# Fitting a nanobody to a methyltransferase-family DNA binding protein

The surface this nanobody covers is a glutamate-rich helix near the target's N-terminus, together with the loop leading into it and parts of neighbouring helices and loops. The target is Methylated-DNA-(Protein)-cysteine S-methyltransferase DNA binding protein.

Target sequence: MQQEPDEFAELVLEVAERIPPGRVLSYGDVAELLGRGGPRQVGRVMARWGGGVPWWRVIRADGSPPPGHEVRALQEYLAEGTPLGQDGTRVDMRRARWDGRS

Starting nanobody: QVQLVESGGALVQPGGSLRLSCAASGFTYGIGLIRWYRQAPGKEREWVAGIGRGGGYISYEDSVEGRFTISRDDARNTVYLQMNSLKPEDTAVYYCTKLGLIGGSFTPERYWGQGTQVTVSS

Co-folded model of the target and the binder:
Amino acid sequence: MQQEPDEFAELVLEVAERIPPGRVLSYGDVAELLGRGGPRQVGRVMARWGGGVPWWRVIRADGSPPPGHEVRALQEYLAEGTPLGQDGTRVDMRRARWDGRS
Amino acid sequence: QVQLVESGGALVQPGGSLRLSCAASGFTYGIGLIRWYRQAPGKEREWVAGIGRGGGYISYEDSVEGRFTISRDDARNTVYLQMNSLKPEDTAVYYCTKLGLIGGSFTPERYWGQGTQVTVSS
Repeated sequence: MQQEPDEFAELVLEVAERIPPGRVLSYGDVAELLGRGGPRQVGRVMARWGGGVPWWRVIRADGSPPPGHEVRALQEYLAEGTPLGQDGTRVDMRRARWDGRS
Repeated sequence: QVQLVESGGALVQPGGSLRLSCAASGFTYGIGLIRWYRQAPGKEREWVAGIGRGGGYISYEDSVEGRFTISRDDARNTVYLQMNSLKPEDTAVYYCTKLGLIGGSFTPERYWGQGTQVTVSS
């Protein structure tokens, strides 16, 4: 029997689905947009339930891709034109961070 | 104009089968997680089944597991509930529902359809 996400998890996934290609949010940004929860709770939702949404667009505040998925995430960033940092291993959060609009 | 519309409810004999549909329109970001609830006369609305994006997870209330199958066709923005081995206690109005986010404030709002009546009687 497969458990389903609670309401908070459902909301996190809805935010993730709305992030446009080429943009990202940090785990804390998601919690801030929702006005509830925190980065650890968002990260747990993404780890457990995020496989069906653009999970590579929800990352750490330092621009690091989700642990264990770096190669796949970087492939998606290249495909979407997501701004990367100088070393090409992290997202440039200053340029890539989504403002929650459009 | 975000809308969920259920269809497929009917009167059937015990042991029969029905297939319900939940058609979604007006959702810009796809339909995401969809849940079925039901409400029998004089009872509180109860959860029946849920299906996540791309079918990534599926779950059922214990009394329907093995008899009901939830599925989705994302190209048609439609979720289905196949109900087999129907029993009189399955008699209810069946609703589909989705939690969405409104506008740039990310205000949660739960959308409900108007429901479709399923009656199982001997």

Numbering runs sequentially along each chain and follows no antibody scheme. Each mutant is made from, and compared with, the current lead, the best nanobody so far. Nothing here is measured in a lab: the structures are predicted, and each effect is judged by how the model scores the interface.

## 1. Arg53→Asn/Leu99→Thr/Phe106→Asp

What happens when these contact residues become smaller and polar? Arg53 forms a salt bridge with target Glu17, Leu99 rests on target Glu10 and Leu11, and Phe106 covers target Val15, Arg18, Leu33, Trp98 and Gly100.

Predicted affinity decreases sharply, and the model cannot place the nanobody reliably. Aspartate on a largely hydrophobic patch is a plausible cause, but any of the mutations could contribute.

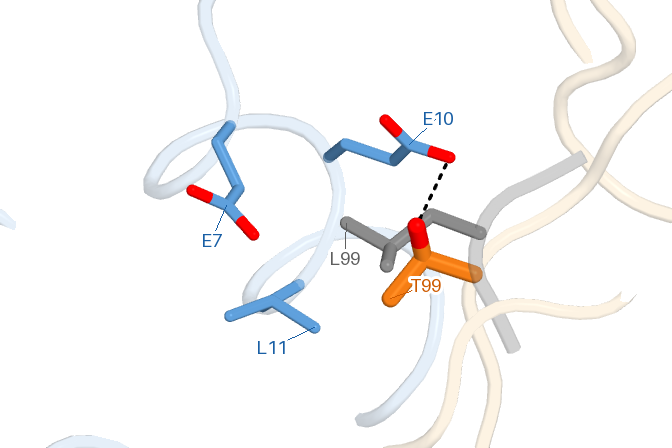
Leu99→Thr, with the old side chain in gray, the new one in orange, and target Glu7, Glu10 and Leu11 in blue. The close-ups each come from a single predicted structure, whose polar contacts are dashed; the text counts only contacts that most of the models share.

## 2. Arg35→Ile/Arg53→Leu/Gly100→Tyr

Can hydrophobic side chains serve here? Arg35 pairs with target Glu4 and Glu10, Arg53 pairs with target Glu17, and the nanobody's Gly100 has no stable partner.

The mutant is inferior by the score. Leu53 lies against target Glu17, Gly52 and Val53, while Ile35 and Tyr100 only graze the surface. Losing both arginines' salt bridges probably outweighs the new contacts.

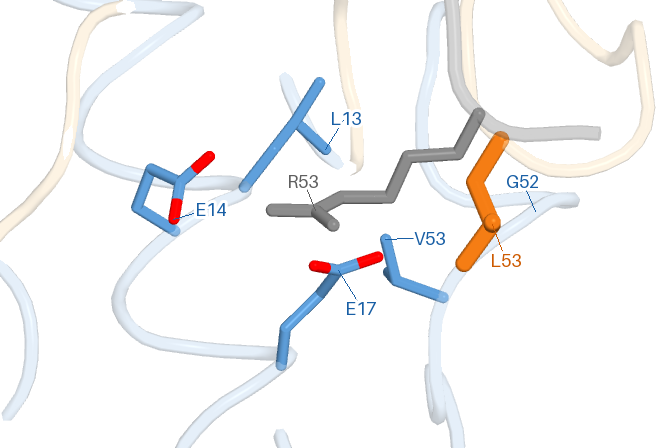
Arg53→Leu beside target Leu13, Glu14, Glu17, Gly52 and Val53.

## 3. Ser59→Tyr

Ser59, in CDR2, just reaches target Glu4. Does a larger side chain matter?

Predicted affinity hardly moves. Tyr59 leans on target Glu4 and Pro5, but the nanobody's Tyr57 loses Glu4, so one contact may simply replace another. Serine stays.

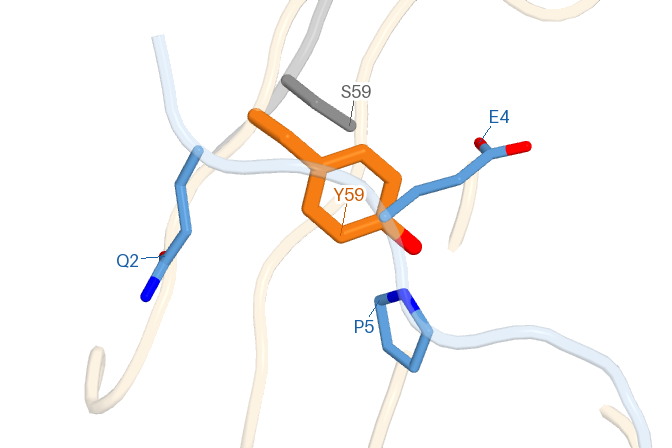
Ser59→Tyr with target Gln2, Glu4 and Pro5.

## 4. Leu99→Ala

Leu99, in CDR3, touches target Glu10 and Leu11 and hydrogen-bonds to Glu10 through its backbone. What does trimming it do?

The mutation is predicted to be tolerated, though it is not kept. Ala99 gives up Leu11 but retains the backbone bond, suggesting that leucine's bulk is dispensable.

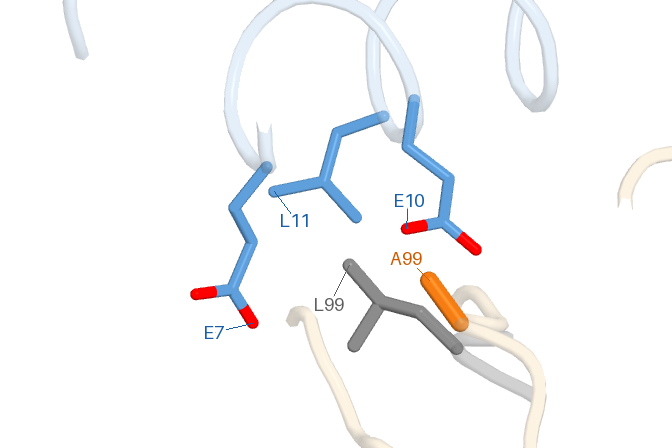
Leu99→Ala near target Glu7, Glu10 and Leu11.

## 5. Leu101→Lys

Does a positive charge suit CDR3 position 101, where leucine sits against target Leu11, Glu14 and Val15?

Lysine is predicted to impair binding. No dependable arrangement of the complex emerges. Despite the nearby glutamate, Leu11 and Val15 probably call for a nonpolar partner.

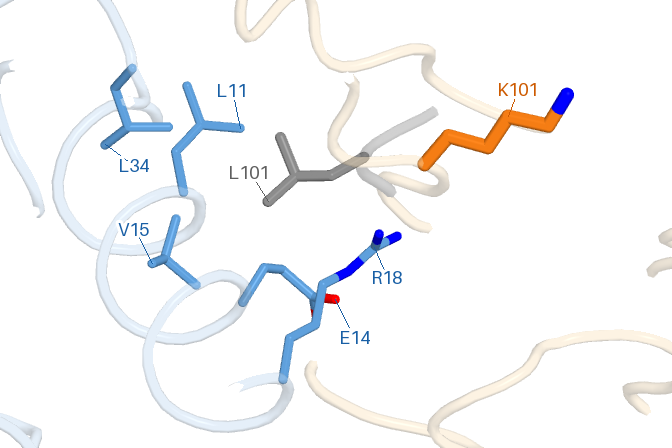
Leu101→Lys laid onto the earlier design's pose, with target Leu11, Glu14, Val15, Arg18 and Leu34.

## 6. Tyr29→Arg/Ser105→Thr/Phe106→Tyr

Tyr29 lies on target Arg18, Ser105 brushes target Leu33, and Phe106 covers the patch around target Val15 and Trp98. How does changing them together play out?

The score is essentially unchanged, and the current lead stands. Arg29 and Tyr106 hydrogen-bond to the backbones of target Arg18 and Gly100 respectively, while Thr105 makes no lasting contact. Tyr106 loses Trp98, but its ring seems to preserve enough packing.

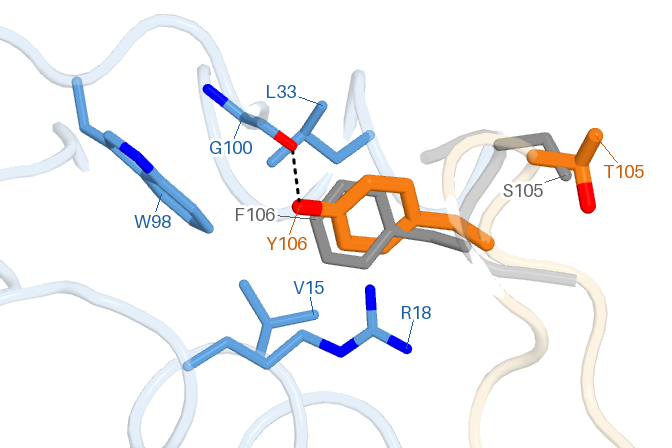
Phe106→Tyr/Ser105→Thr with target Val15, Arg18, Leu33, Trp98 and Gly100.

## 7. Tyr57→Asn

Tyr57, in CDR2, spans target Glu4, Pro5 and Trp49. Is its ring needed?

Asparagine is predicted to be neutral and is not adopted. It still touches Trp49 and adds a hydrogen bond to that residue's backbone, perhaps offsetting the lost packing.

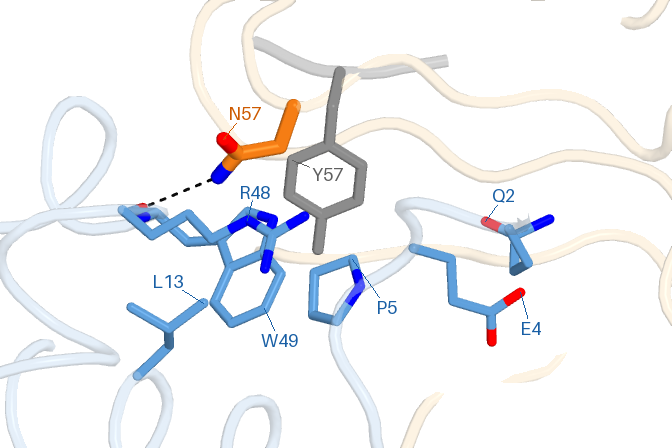
Tyr57→Asn near target Glu4, Pro5, Arg48 and Trp49.

## 8. Leu101→Phe

Leu101 contacts target Leu11, Glu14 and Val15, and its backbone hydrogen-bonds to target Arg18. How does an aromatic ring fare there?

Predicted affinity increases, and this mutant becomes the current lead. Phe101 lacks the backbone bond but extends the packing to target Arg18 and Leu34. The ring probably fills this hydrophobic patch more completely.

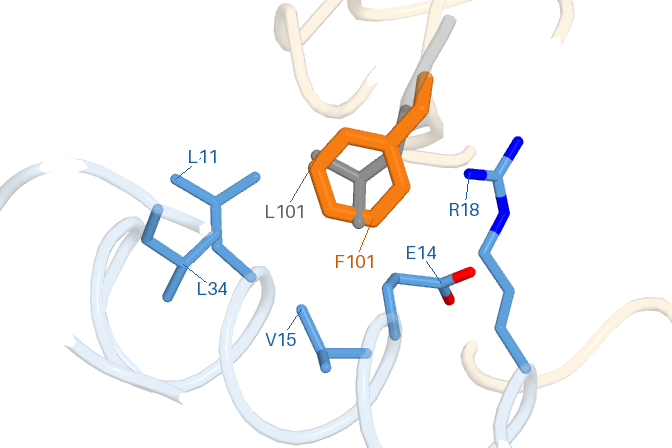
Leu101→Phe among target Leu11, Glu14, Val15, Arg18 and Leu34.

## 9. Arg53→Thr/Tyr57→Met/Phe101→Asn

What if CDR2 and CDR3 change together? Arg53 pairs with target Glu17, Tyr57 touches target Glu4, Pro5 and Trp49, and Phe101 covers the patch around target Leu11.

The combination is predicted to be severely damaging, and the modelled pose becomes uncertain. Removing a salt bridge and a hydrophobic anchor could each be responsible.

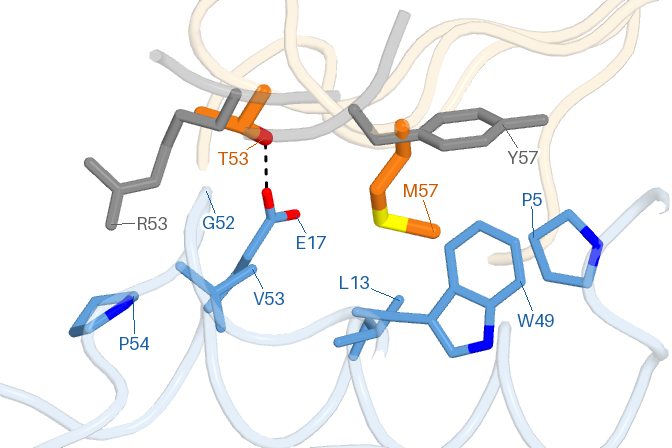
Tyr57→Met/Arg53→Thr with target Pro5, Glu17, Trp49, Gly52 and Val53.

## 10. Ile31→Met

Ile31, in CDR1, only skims target Glu14. Does a longer, flexible side chain make a difference?

By the score it does not, so isoleucine remains. Methionine makes the same marginal contact.

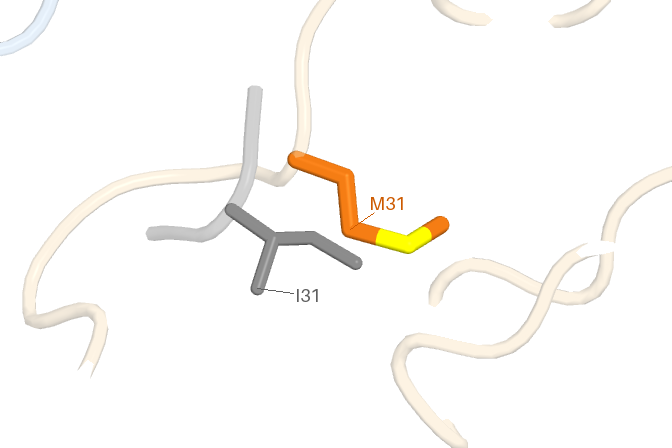
Ile31→Met, with no target residue close enough to draw.

## 11. Tyr57→Gln

How does glutamine compare with the tyrosine that lies across target Glu4, Pro5 and Trp49?

Predicted affinity holds level, leaving the current lead in place. Like asparagine, Gln57 contacts Trp49 and hydrogen-bonds to its backbone, so an amide can apparently stand in for the ring.

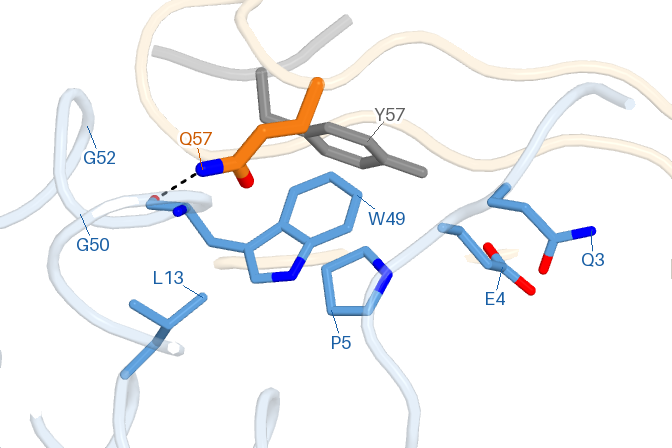
Tyr57→Gln beside target Glu4, Pro5, Leu13 and Trp49.

## 12. Leu33→Arg

The nanobody's Leu33, in CDR1, rests on target Pro5 and Glu10. What follows when it becomes charged?

The mutation is predicted to be advantageous and is carried forward. Arg33 keeps both contacts and adds a salt bridge to target Glu4, although the nanobody's Tyr57 loses Glu4 and Pro5. Arginine's long stem probably does leucine's job while its tip complements the acidic loop.

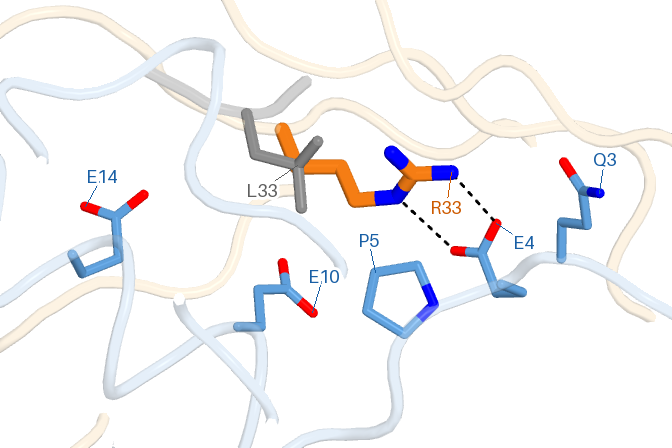
Leu33→Arg with target Gln3, Glu4, Pro5, Glu10 and Glu14.

## 13. Gly30→Ser

Gly30, in CDR1, has no consistent contact with the target. What does a small polar side chain do?

The mutant scores about level with the current lead and is set aside. Ser30 hydrogen-bonds to target Glu17, and the nanobody's Arg53 gains a salt bridge to target Glu14. Extra contacts evidently do not guarantee a higher score.

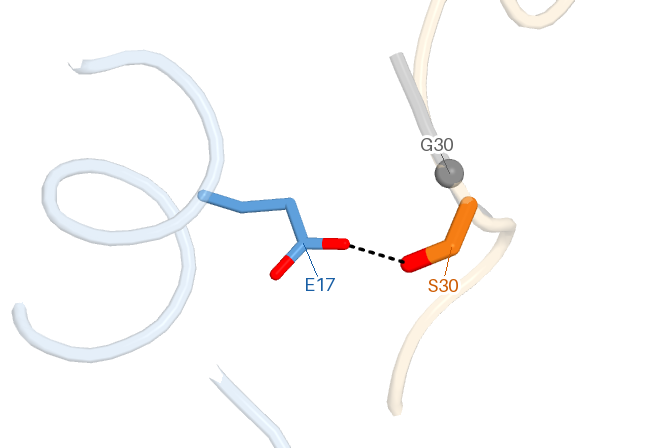
Gly30→Ser next to target Glu17.

## 14. Tyr29→Phe/Arg35→Gln/Gly100→Ala

Tyr29 touches target Arg18, Arg35 engages target Glu4, Glu10 and the Pro5 backbone, and the nanobody's Gly100 grazes target Leu11 and Glu14. How do their replacements fare?

They are predicted to impair binding greatly. Phe29 still meets Arg18, Ala100 has no regular partner, and Gln35 makes only a hydrogen bond to Glu10. The lost charge at 35 is the likeliest cause, echoing mutant 2, though neither mutant isolates it.

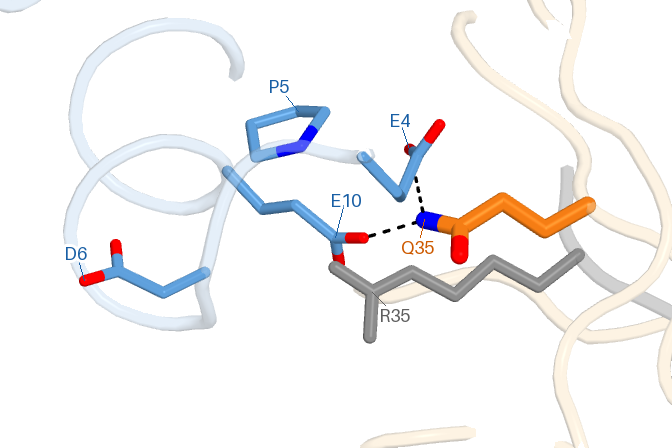
Arg35→Gln with target Glu4, Pro5, Asp6 and Glu10.

## 15. Gly30→Ser/Ile31→Met/Thr107→Ile

What comes of combining peripheral mutations? Gly30 and Thr107 make no sustained target contact, and Ile31 just brushes target Glu14.

This mutant is superior by the score and becomes the current lead. Ser30 hydrogen-bonds to target Glu17, while Met31 and Ile107 have no steady partners. The nanobody's Arg53 and Arg110 gain salt bridges to target Glu14 and Glu7 respectively. Ser30 and Met31 are each neutral alone and Ile107 is untested alone, so neither one mutation nor one contact clearly explains the gain.

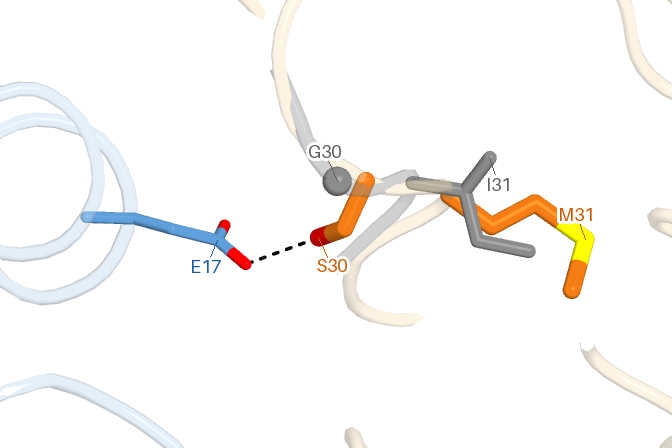
Gly30→Ser/Ile31→Met near target Glu17.

## 16. Phe101→Asn

Phe101 lies against target Leu11, Glu14, Val15, Arg18 and Leu34. What does asparagine do here on its own?

Predicted affinity decreases steeply. Asn101 offers only a hydrogen bond to Arg18, and the nanobody's Phe106 loses target Trp98 and Gly100. A hydrophobic residue at 101 may therefore also help seat the rest of CDR3.

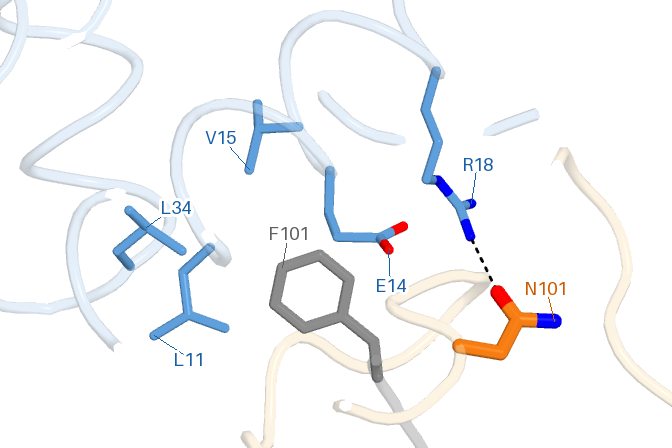
Phe101→Asn among target Leu11, Glu14, Val15, Arg18 and Leu34.

## 17. Leu99→Val

Leu99 now rests on target Glu7, Glu10 and Leu11. Is valine an equivalent?

The mutation is predicted to be damaging. Val99 touches the same residues, but the nanobody's Arg110 loses its salt bridge to Glu7. Since alanine is tolerated in the starting design, branching next to the backbone is a likelier problem than smaller size.

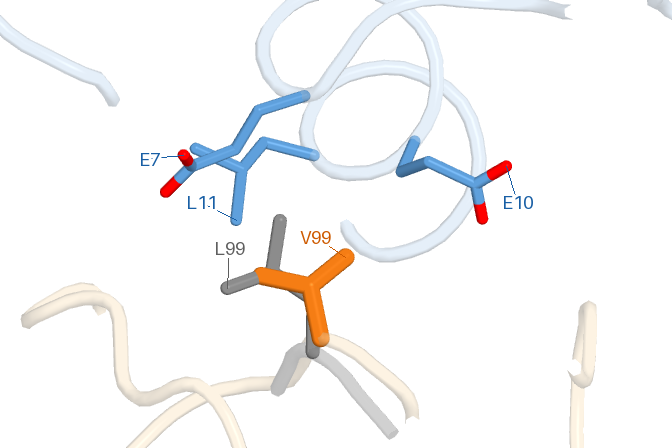
Leu99→Val beside target Glu7, Glu10 and Leu11.

## What this target wants

The best design overall is mutant 15, which carries Gly30→Ser/Ile31→Met/Leu33→Arg/Leu101→Phe/Thr107→Ile. It is far superior to the starting nanobody by the score, and its interface is predicted with confidence.

Final nanobody: QVQLVESGGALVQPGGSLRLSCAASGFTYSMGRIRWYRQAPGKEREWVAGIGRGGGYISYEDSVEGRFTISRDDARNTVYLQMNSLKPEDTAVYYCTKLGFIGGSFIPERYWGQGTQVTVSS

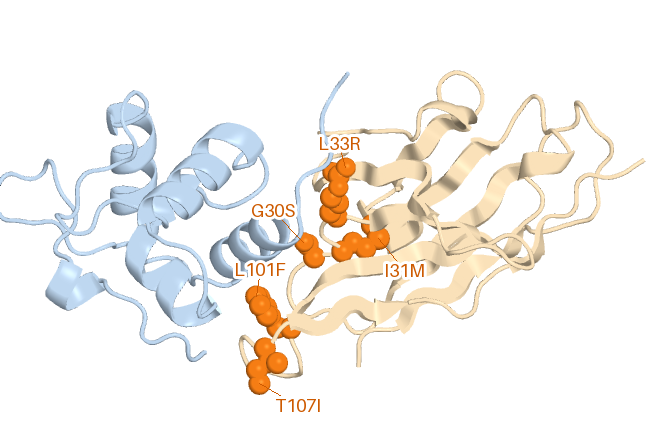
The whole final complex, with the target in pale blue, the nanobody in pale orange, and side chains that differ from the start as orange spheres.

The predictions favor positive charge facing the target's glutamates. In the final model, the nanobody's Arg33 and Arg35 pair with target Glu4, Arg53 with target Glu14 and Glu17, Lys98 with target Glu14, and Arg110 with target Glu7. Lys98 and Arg110 are never mutated, so their value is inferred from contacts alone.

They also favor CDR3 rings over the hydrophobic patch formed by target Leu11, Val15, Leu33, Leu34 and Trp98. Phenylalanine is the best residue tried at nanobody position 101, and phenylalanine or tyrosine appears to suit 106. Nanobody positions 31, 57 and 59 accept the alternatives tried.

The predictions disfavor lysine or asparagine at 101 and valine at 99. Less directly, the combined mutants argue against removing Arg35 or Arg53, or placing an acidic side chain at 106.